# Side-chain changes in a minibinder against a Gordonia MSMEG_0570 family protein

A surface that mixes aromatic rings, charged groups and exposed backbone poses a chemical problem: a binder must cover the nonpolar parts without depriving the polar ones of hydrogen-bonding partners. Here that surface belonged to an MSMEG_0570 family protein from Gordonia, and the binder was a 92-residue miniprotein. All structures and binding outcomes were computational predictions, not measurements.

Target sequence: MPEMTVQVRWPDGLFRQYYSPSLVLHDHLAPGSYRVDDFRLRATTALEEASARVRAKYGFACTSAAASAEAIVSDAARHPDSAEVEVVSMYPPLPAHTVSTPVVASLHPGSTSGEKDS

Starting binder: RRRLRHMSKAELRRIAARMLGPARRRLRRILRRTPEGEAYRVLEREMVREFSRRLGRPITVEELYDLMADDDDYDDDDDSLAFFFHILFAAP

Backbone model:
């Protein structure tokens, strides 16, 4: 799967789903909790990387990556930078031999700890 | 790299079924409206059109395949092809 979605719960409890044209979000995020500003930076950096790769190789930007980044910036702007946002799921997950262990990104891997135990 | 003329509509539908973004709808529409033996010609024409529009210059079918052959981000030909469908057929 060359593309993915991420499901996010914002500090007010509202769920949002964002689209990425590549798996690059796995390089920057894992399921778990983040500060709003940290999540915004990680997600938009990843989406800009995806768009920049398309531009460098083929000469044009990826408009779907730009649209997702704009949506994330807009949604993040509704919340304090220090509030907590949760990455609930990332689909597709990393390959089956990779557990959904947050690398260093979560306050606690508890939101994904059940998968780690399995 | 595998050329579209060697792919059945069933294979192309399996690729479309795994896609998550808006390009899936356009690919599925093309496949639905096109007879089996003509699907590859329509897809090649649509991809050439979309590449040309984005580049600001016309490309040929051979150039299309040369550009697609340079993709080294995916080991799987189906994932590589899905990537090109995504970047070319996604609506703004």
């Amino acid at each position: 799967m060359p593309e993915m979605t991420v499901q996010v719960r914002w500090p007010d409890g509202l769920f949002r789903q964002y689209y990425s044209p590549s798996l690059v979000l796995h390089d920057h995020l894992a399921p778990g909790s983040y500060r709003v500003d940290d999540f915004r930076l990680r997600a938009t950096t990843a989406l800009e990387e995806a768009s920049a790769r398309v531009r460098a190789k083929y000469g044009f930007a990826c408009t779907s990556a730009a649209a997702s980044a704009e949506a994330i910036v807009s949604d993040a702007a509704r919340h304090p930078d220090s509030a907590e946002v949760e990455v609930v799921s990332m689909y597709p997950p990393l390959p089956a031999h990779t557990v959904s262990t947050p690398v260093v990104a979560s306050l606690h891997p508890g939101s994904t700890s059940g998968e780690k135990d399995s | 790299r595998r050329r579209l003329r060697h792919m059945s509509k069933a294979e192309l539908r399996r690729i479309a079924a795994r896609m998550l973004g808006p390009a899936r709808r356009r690919l599925r529409r093309i496949l639905r409206r096109t007879p089996e033996g003509e699907a590859y010609r329509v897809l090649e024409r649509e991809m050439v059109r979309e590449f040309s529009r984005r580049l600001g210059r016309p490309i040929t079918v051979e150039e299309l395949y040369d550009l697609m052959a340079d993709d080294d981000d995916y080991d799987d030909d189906d994932d590589s092809l899905a990537f090109f469908f995504h970047i070319l057929f996604a609506a703004p």

Each mutant was compared with the baseline, the best design up to that point. Changed positions always belong to the binder.

## Arginine 18 to alanine, methionine 19 to phenylalanine, tyrosine 74 to phenylalanine, alanine 91 to threonine

For this mutant, the predicted strength of binding shrank. Loop residue Tyr74 had rested against target Pro2, while the other three made little or no contact. The model found no reliable placement for the mutant, leaving the cause unknown.

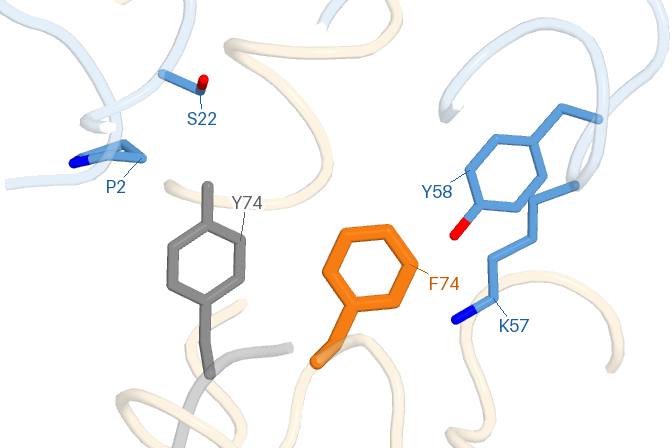
Tyrosine 74 to phenylalanine, overlaid on the baseline near target Pro2, with the old side chain gray, the new orange and the target blue. Only one of the repeated predictions is pictured each time, with dashes for its possible hydrogen bonds; the discussion ignores those that don't recur across predictions.

## Serine 80 to phenylalanine, alanine 82 to phenylalanine

The double phenylalanine mutant was predicted to be a worse binder than the baseline. Neither position, both in helix 5, had made lasting target contact. Two bulky rings may have crowded the helix, but no dependable complex emerged to show this.

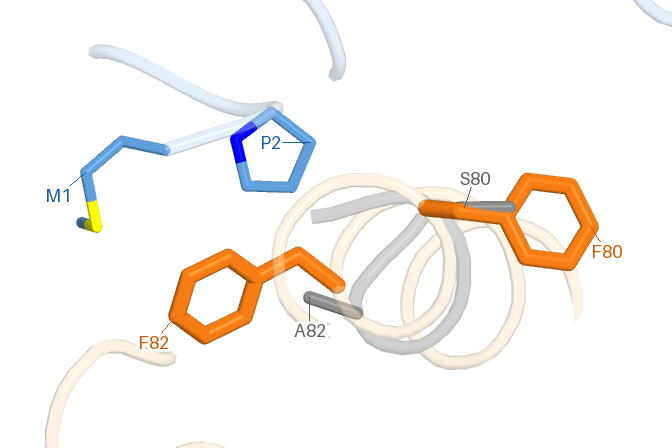
Serine 80 and alanine 82 to phenylalanine, overlaid near target Met1 and Pro2.

## Leucine 20 to lysine, phenylalanine 83 to leucine

This mutant's affinity was estimated to be lower than the baseline's. Loop residue Leu20 had lain against target Glu3, Met4 and Tyr91, and Phe83 in helix 5 against target Val54 and Tyr58. Adding a charge and removing a ring plausibly weakened these contacts, although the new binding mode was uncertain.

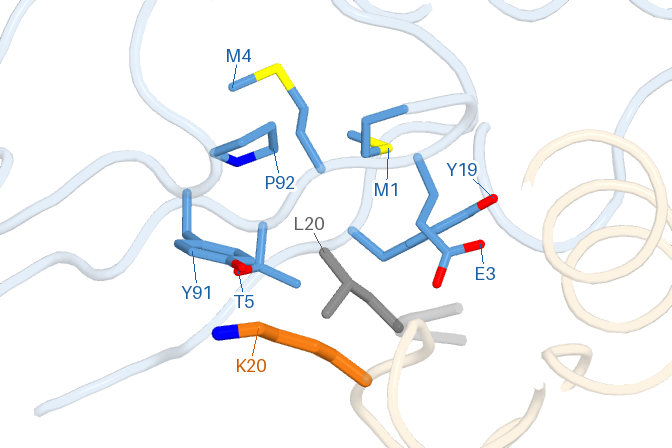
Leucine 20 to lysine near target Glu3, Met4 and Tyr91.

## Leucine 20 to isoleucine, phenylalanine 51 to tyrosine, aspartate 72 to asparagine, isoleucine 87 to alanine

These changes brought a predicted loss of affinity, with no trustworthy complex. Phe51 and Ile87 had both covered target Tyr58 and Phe60, and Asp72 had formed a salt bridge with target Lys57. Alanine offers much less nonpolar surface and asparagine no charge, so either could have contributed.

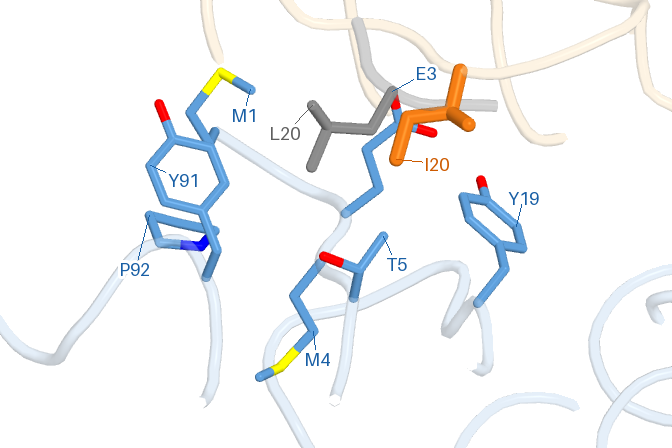
Leucine 20 to isoleucine, overlaid near target Glu3, Met4 and Tyr91.

## Leucine 20 to isoleucine, valine 61 to alanine, alanine 82 to serine, alanine 90 to glycine

Next to the baseline, this mutant was predicted to bind far better, and it became the new baseline. Ile20 left leucine's partners for the target's strand residues Thr5, Gln17, Tyr18 and Tyr19. Ser82 gained a hydrogen bond to target Glu3, and the Gly90 backbone one to target Thr63, while Ala61 stayed out of contact. A small hydroxyl suits a carboxylate, and glycine may have let the loop turn more easily. No change could take sole credit, and Ile20 had also appeared in the preceding, unsuccessful mutant.

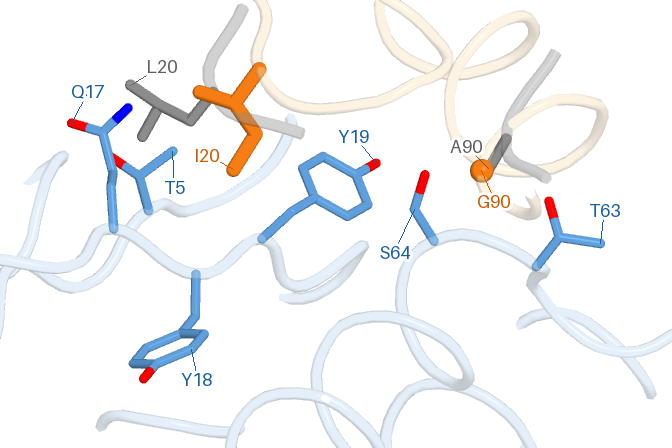
Leucine 20 to isoleucine and alanine 90 to glycine, with the old binder overlaid, near target Tyr18, Tyr19 and Thr63.

## Phenylalanine 51 to leucine, arginine 54 to glycine, leucine 67 to alanine, phenylalanine 84 to methionine

Here the predicted strength of binding fell sharply, and the binder could not be placed reliably. Phe51 and Arg54 in helix 3 had flanked target Phe60, while Phe84 and, marginally, Leu67 had met target Tyr58. Smaller side chains probably left these rings less covered, and glycine may have loosened the helix.

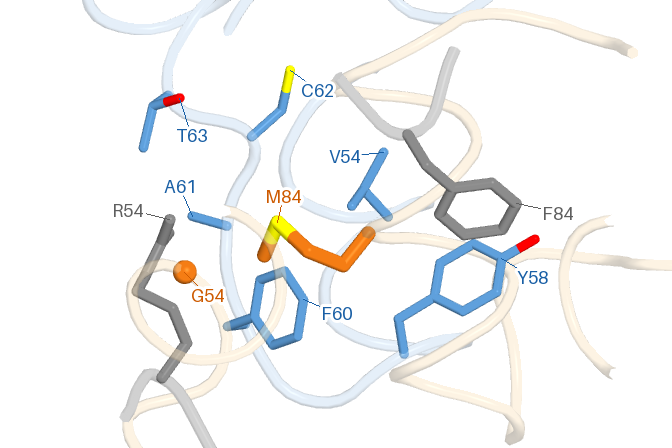
Arginine 54 to glycine and phenylalanine 84 to methionine, overlaid near target Tyr58 and Phe60.

## Lysine 9 to leucine, arginine 28 to glutamate

This mutant was predicted to be a better binder than the baseline and replaced it. The positions, in helices 1 and 2, had no persistent target contact before or after, so the contacts did not explain the gain. Reducing the positive charge of these basic helices may have helped indirectly.

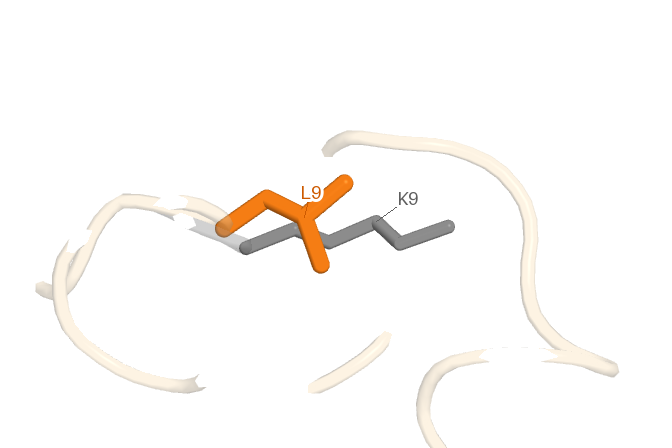
Lysine 9 to leucine, with no target residue close enough to draw.

## Proline 22 to alanine, alanine 39 to leucine, serine 80 to arginine, proline 92 to glutamine

This mutant's affinity was estimated to be higher than the baseline's, and all four changes were carried forward. None of the new residues held a target contact. Elsewhere, binder Asp73 settled against target Pro2, while His86 lost some contacts with target Thr63 and Ser64. Alanine might suit helix 2 better than proline, but the cause remained unresolved.

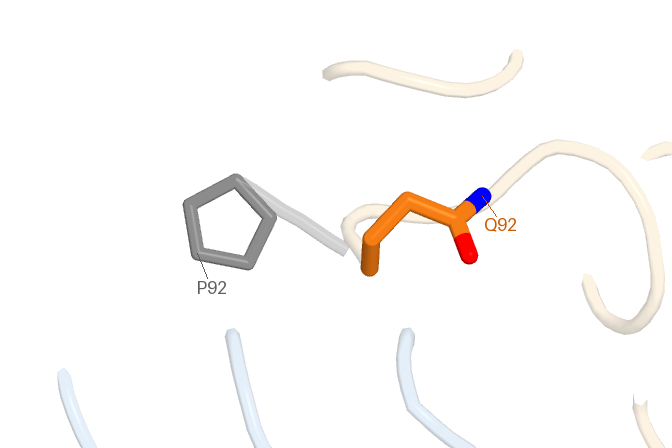
Proline 92 to glutamine, with the old binder overlaid and no target residue close enough to draw.

## Histidine 86 to isoleucine, isoleucine 87 to valine

This pair in helix 5 brought a large predicted loss of affinity. His86 had hydrogen-bonded to target Glu3 and rested on Tyr19. Ile86 lay against Glu3 without a polar side chain to satisfy it, and the shorter Val87 no longer reached target Cys62. The binder shifted, drawing Ile20 away from target Gln17 and Tyr18.

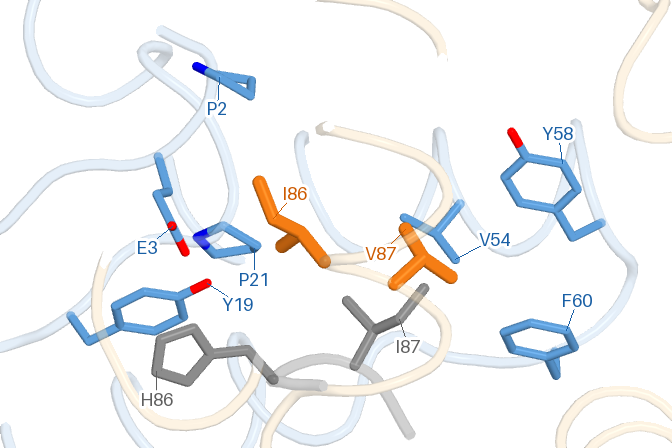
Histidine 86 to isoleucine and isoleucine 87 to valine near target Glu3, Tyr19 and Phe60.

## Arginine 18 to methionine, phenylalanine 83 to tyrosine

Next to the baseline, this mutant was predicted to bind far worse. Position 18 remained out of contact. Tyr83 kept phenylalanine's contacts with target Glu3, Pro21 and Tyr58 but lost Met1, and its hydroxyl found no target partner. Burying that hydroxyl may have been costly, though the change was not tested alone.

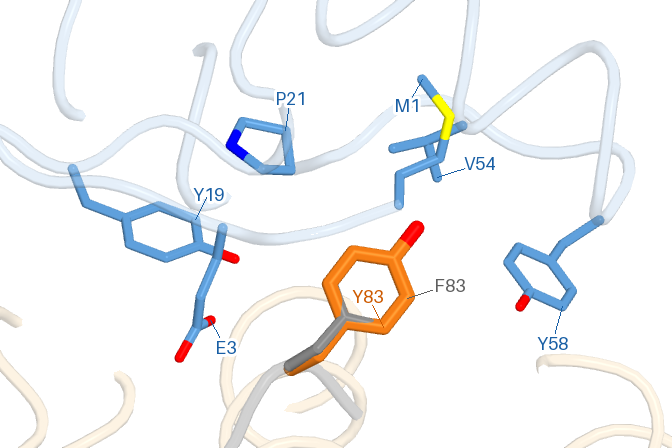
Phenylalanine 83 to tyrosine near target Met1, Pro21 and Tyr58.

## Isoleucine 20 to proline, tyrosine 74 to aspartate

The predicted strength of binding dropped steeply for this mutant, whose placement was uncertain. Ile20 had covered the target's strand, and Tyr74 had lain on target Met1 and Pro2 while hydrogen-bonding to the backbone of Met1 and Glu3. Proline constrains a loop, and aspartate would have added negative charge near target Glu3.

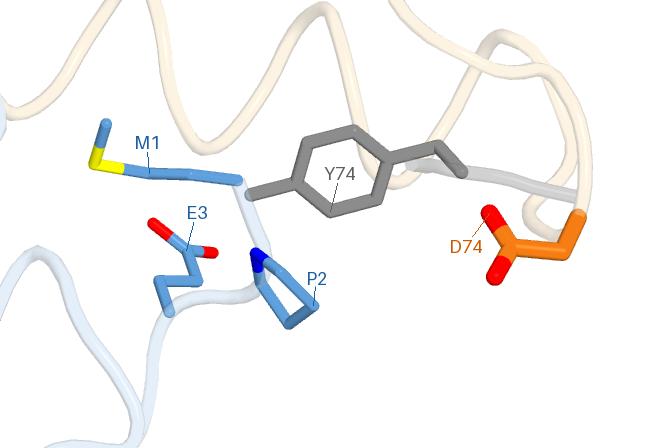
Tyrosine 74 to aspartate, overlaid near target Met1, Pro2 and Glu3.

## Phenylalanine 83 to methionine, isoleucine 87 to glutamate

This mutant was predicted to be a much worse binder than the baseline. Met83 lost target Met1. Glu87 gave up target Val54 and Tyr58 and instead hydrogen-bonded to Thr63 and Ser64. The binder moved, bringing its Asp79 near the like charge of target Glu3. The new bonds apparently did not repay the lost nonpolar contact.

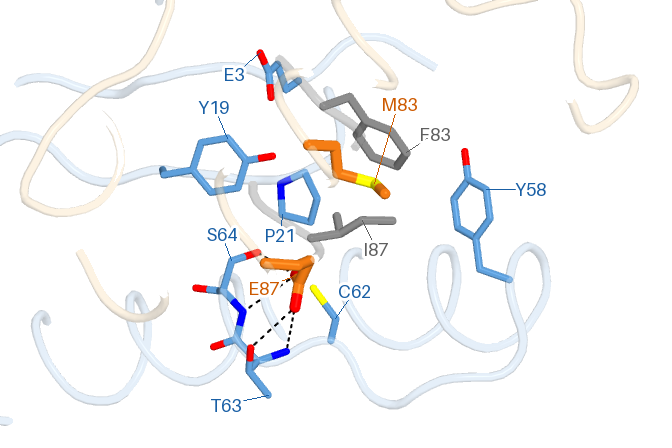
Phenylalanine 83 to methionine and isoleucine 87 to glutamate near target Tyr58, Thr63 and Ser64.

## Arginine 18 to asparagine, isoleucine 20 to asparagine, phenylalanine 51 to methionine, tyrosine 74 to tryptophan

The estimated affinity of this mutant was far below the baseline's. Asn20 hydrogen-bonded to target Gln17 but lost Tyr18. Trp74, lacking tyrosine's hydroxyl, lost both backbone hydrogen bonds and contact with target Pro2. Met51 still met target Phe60 and Asn18 made no contact, making positions 20 and 74 the likelier causes.

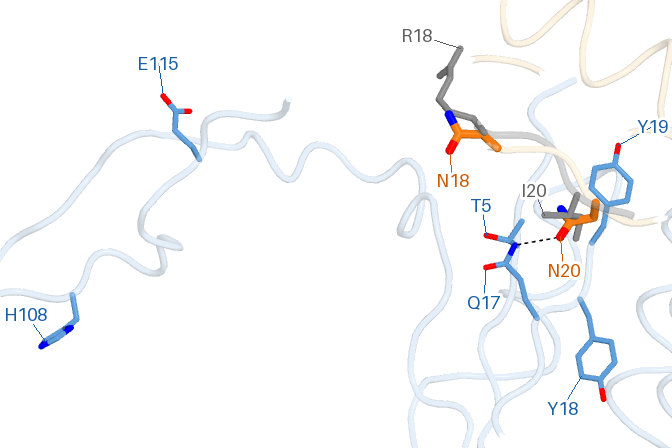
Arginine 18 and isoleucine 20 to asparagine near target Gln17, Tyr18 and Tyr19.

## Leucine 55 to phenylalanine, aspartate 79 to glutamate, phenylalanine 84 to isoleucine, isoleucine 87 to valine

These changes brought a predicted loss of affinity. Phe55 kept target Phe60 but lost Gly59, Ile84 only grazed target Tyr58, and Glu79 remained peripheral. Val87 retained isoleucine's partners and added backbone bonding to target Thr63. Poorer cover of Tyr58, which also lost its hydrogen bond from binder Asp71, was a plausible cause.

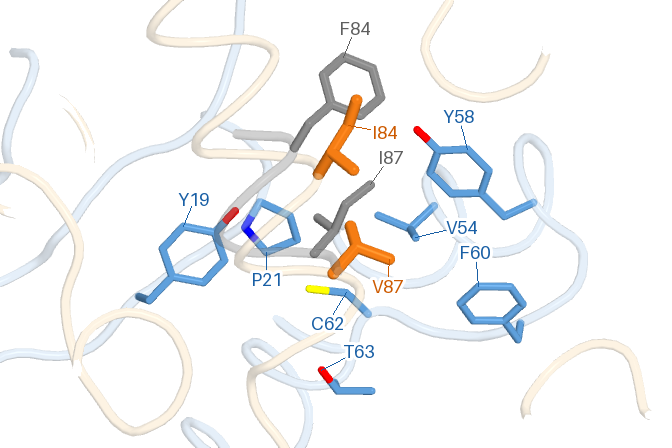
Phenylalanine 84 to isoleucine and isoleucine 87 to valine near target Tyr58 and Phe60.

## Aspartate 73 to phenylalanine, phenylalanine 83 to methionine, isoleucine 87 to asparagine, alanine 91 to asparagine

Next to the baseline, this mutant was predicted to bind worse. Phe73 lost aspartate's hydrogen bond to the target Met1 backbone, Met83 lost target Met1 and Pro21, and Asn91 traded a backbone bond for packing on target Thr63. Polar Asn87 bonded to Thr63 through its backbone but left target Tyr58 and Phe60, again suggesting a need for nonpolar bulk.

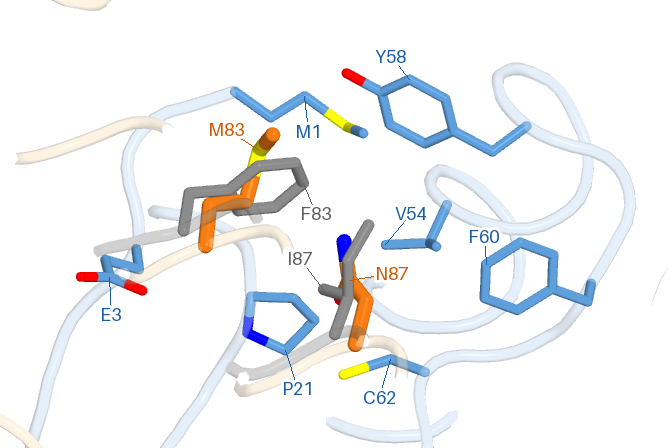
Phenylalanine 83 to methionine and isoleucine 87 to asparagine near target Pro21, Tyr58 and Phe60.

## Arginine 54 to lysine, leucine 55 to phenylalanine, histidine 86 to lysine, leucine 88 to phenylalanine

For this mutant, the predicted strength of binding shrank greatly, and no credible complex formed. Arg54, Leu55 and Leu88 had all touched target Phe60, where two extra rings may not have fitted. Lys86 could in principle pair with target Glu3, but lacked histidine's flat ring to lay against Tyr19.

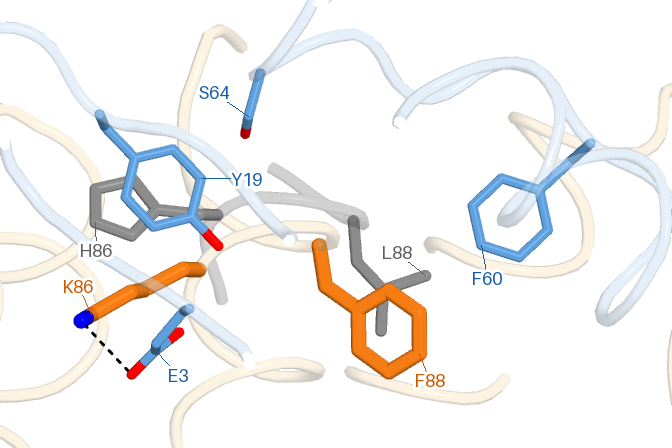
Histidine 86 to lysine and leucine 88 to phenylalanine, overlaid near target Glu3, Tyr19 and Phe60.

## The resulting design and the needs of the target

The best design was the mutant that introduced Ala22, Leu39, Arg80 and Gln92, on top of Ile20, Ala61, Ser82, Gly90, Leu9 and Glu28. It was predicted to bind far better than the starting design, with a confidently modelled interface.

Final binder: RRRLRHMSLAELRRIAARMIGAARRRLERILRRTPEGELYRVLEREMVREFSRRLGRPITAEELYDLMADDDDYDDDDDRLSFFFHILFGAQ

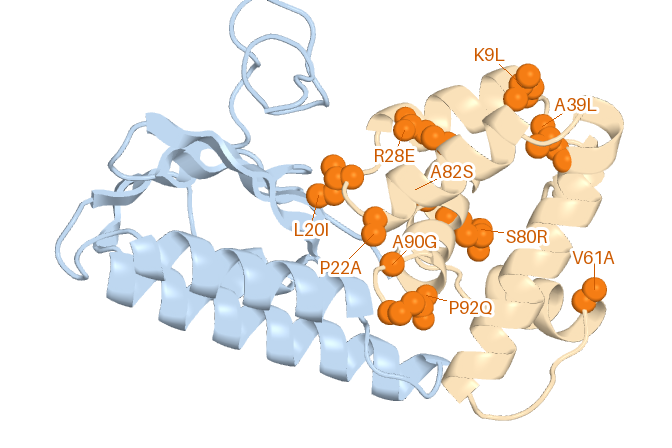
The final complex, with the target pale blue, the binder pale orange and changed side chains as orange spheres.

Because changes always came in groups, preferences at single positions remained inferences. The predictions favored nonpolar cover of the target's Val54, Tyr58 and Phe60, supplied by binder Phe83, Phe84 and Ile87, with Phe51, Arg54, Leu55 and Leu88 around Phe60. They also favored isoleucine at position 20 against the target's Gln17 to Tyr19 strand.

At the polar rim, they favored Ser82 and His86 as partners for target Glu3, Asp71 for target Lys57, and Asp73 and Tyr74 for the target's N-terminal backbone, with a small residue at 90 near target Thr63. They argued against smaller or more polar side chains at 83 and 87, loss of the ring at 84, replacement of His86 or Tyr74, and trading nonpolar contact for extra hydrogen bonds.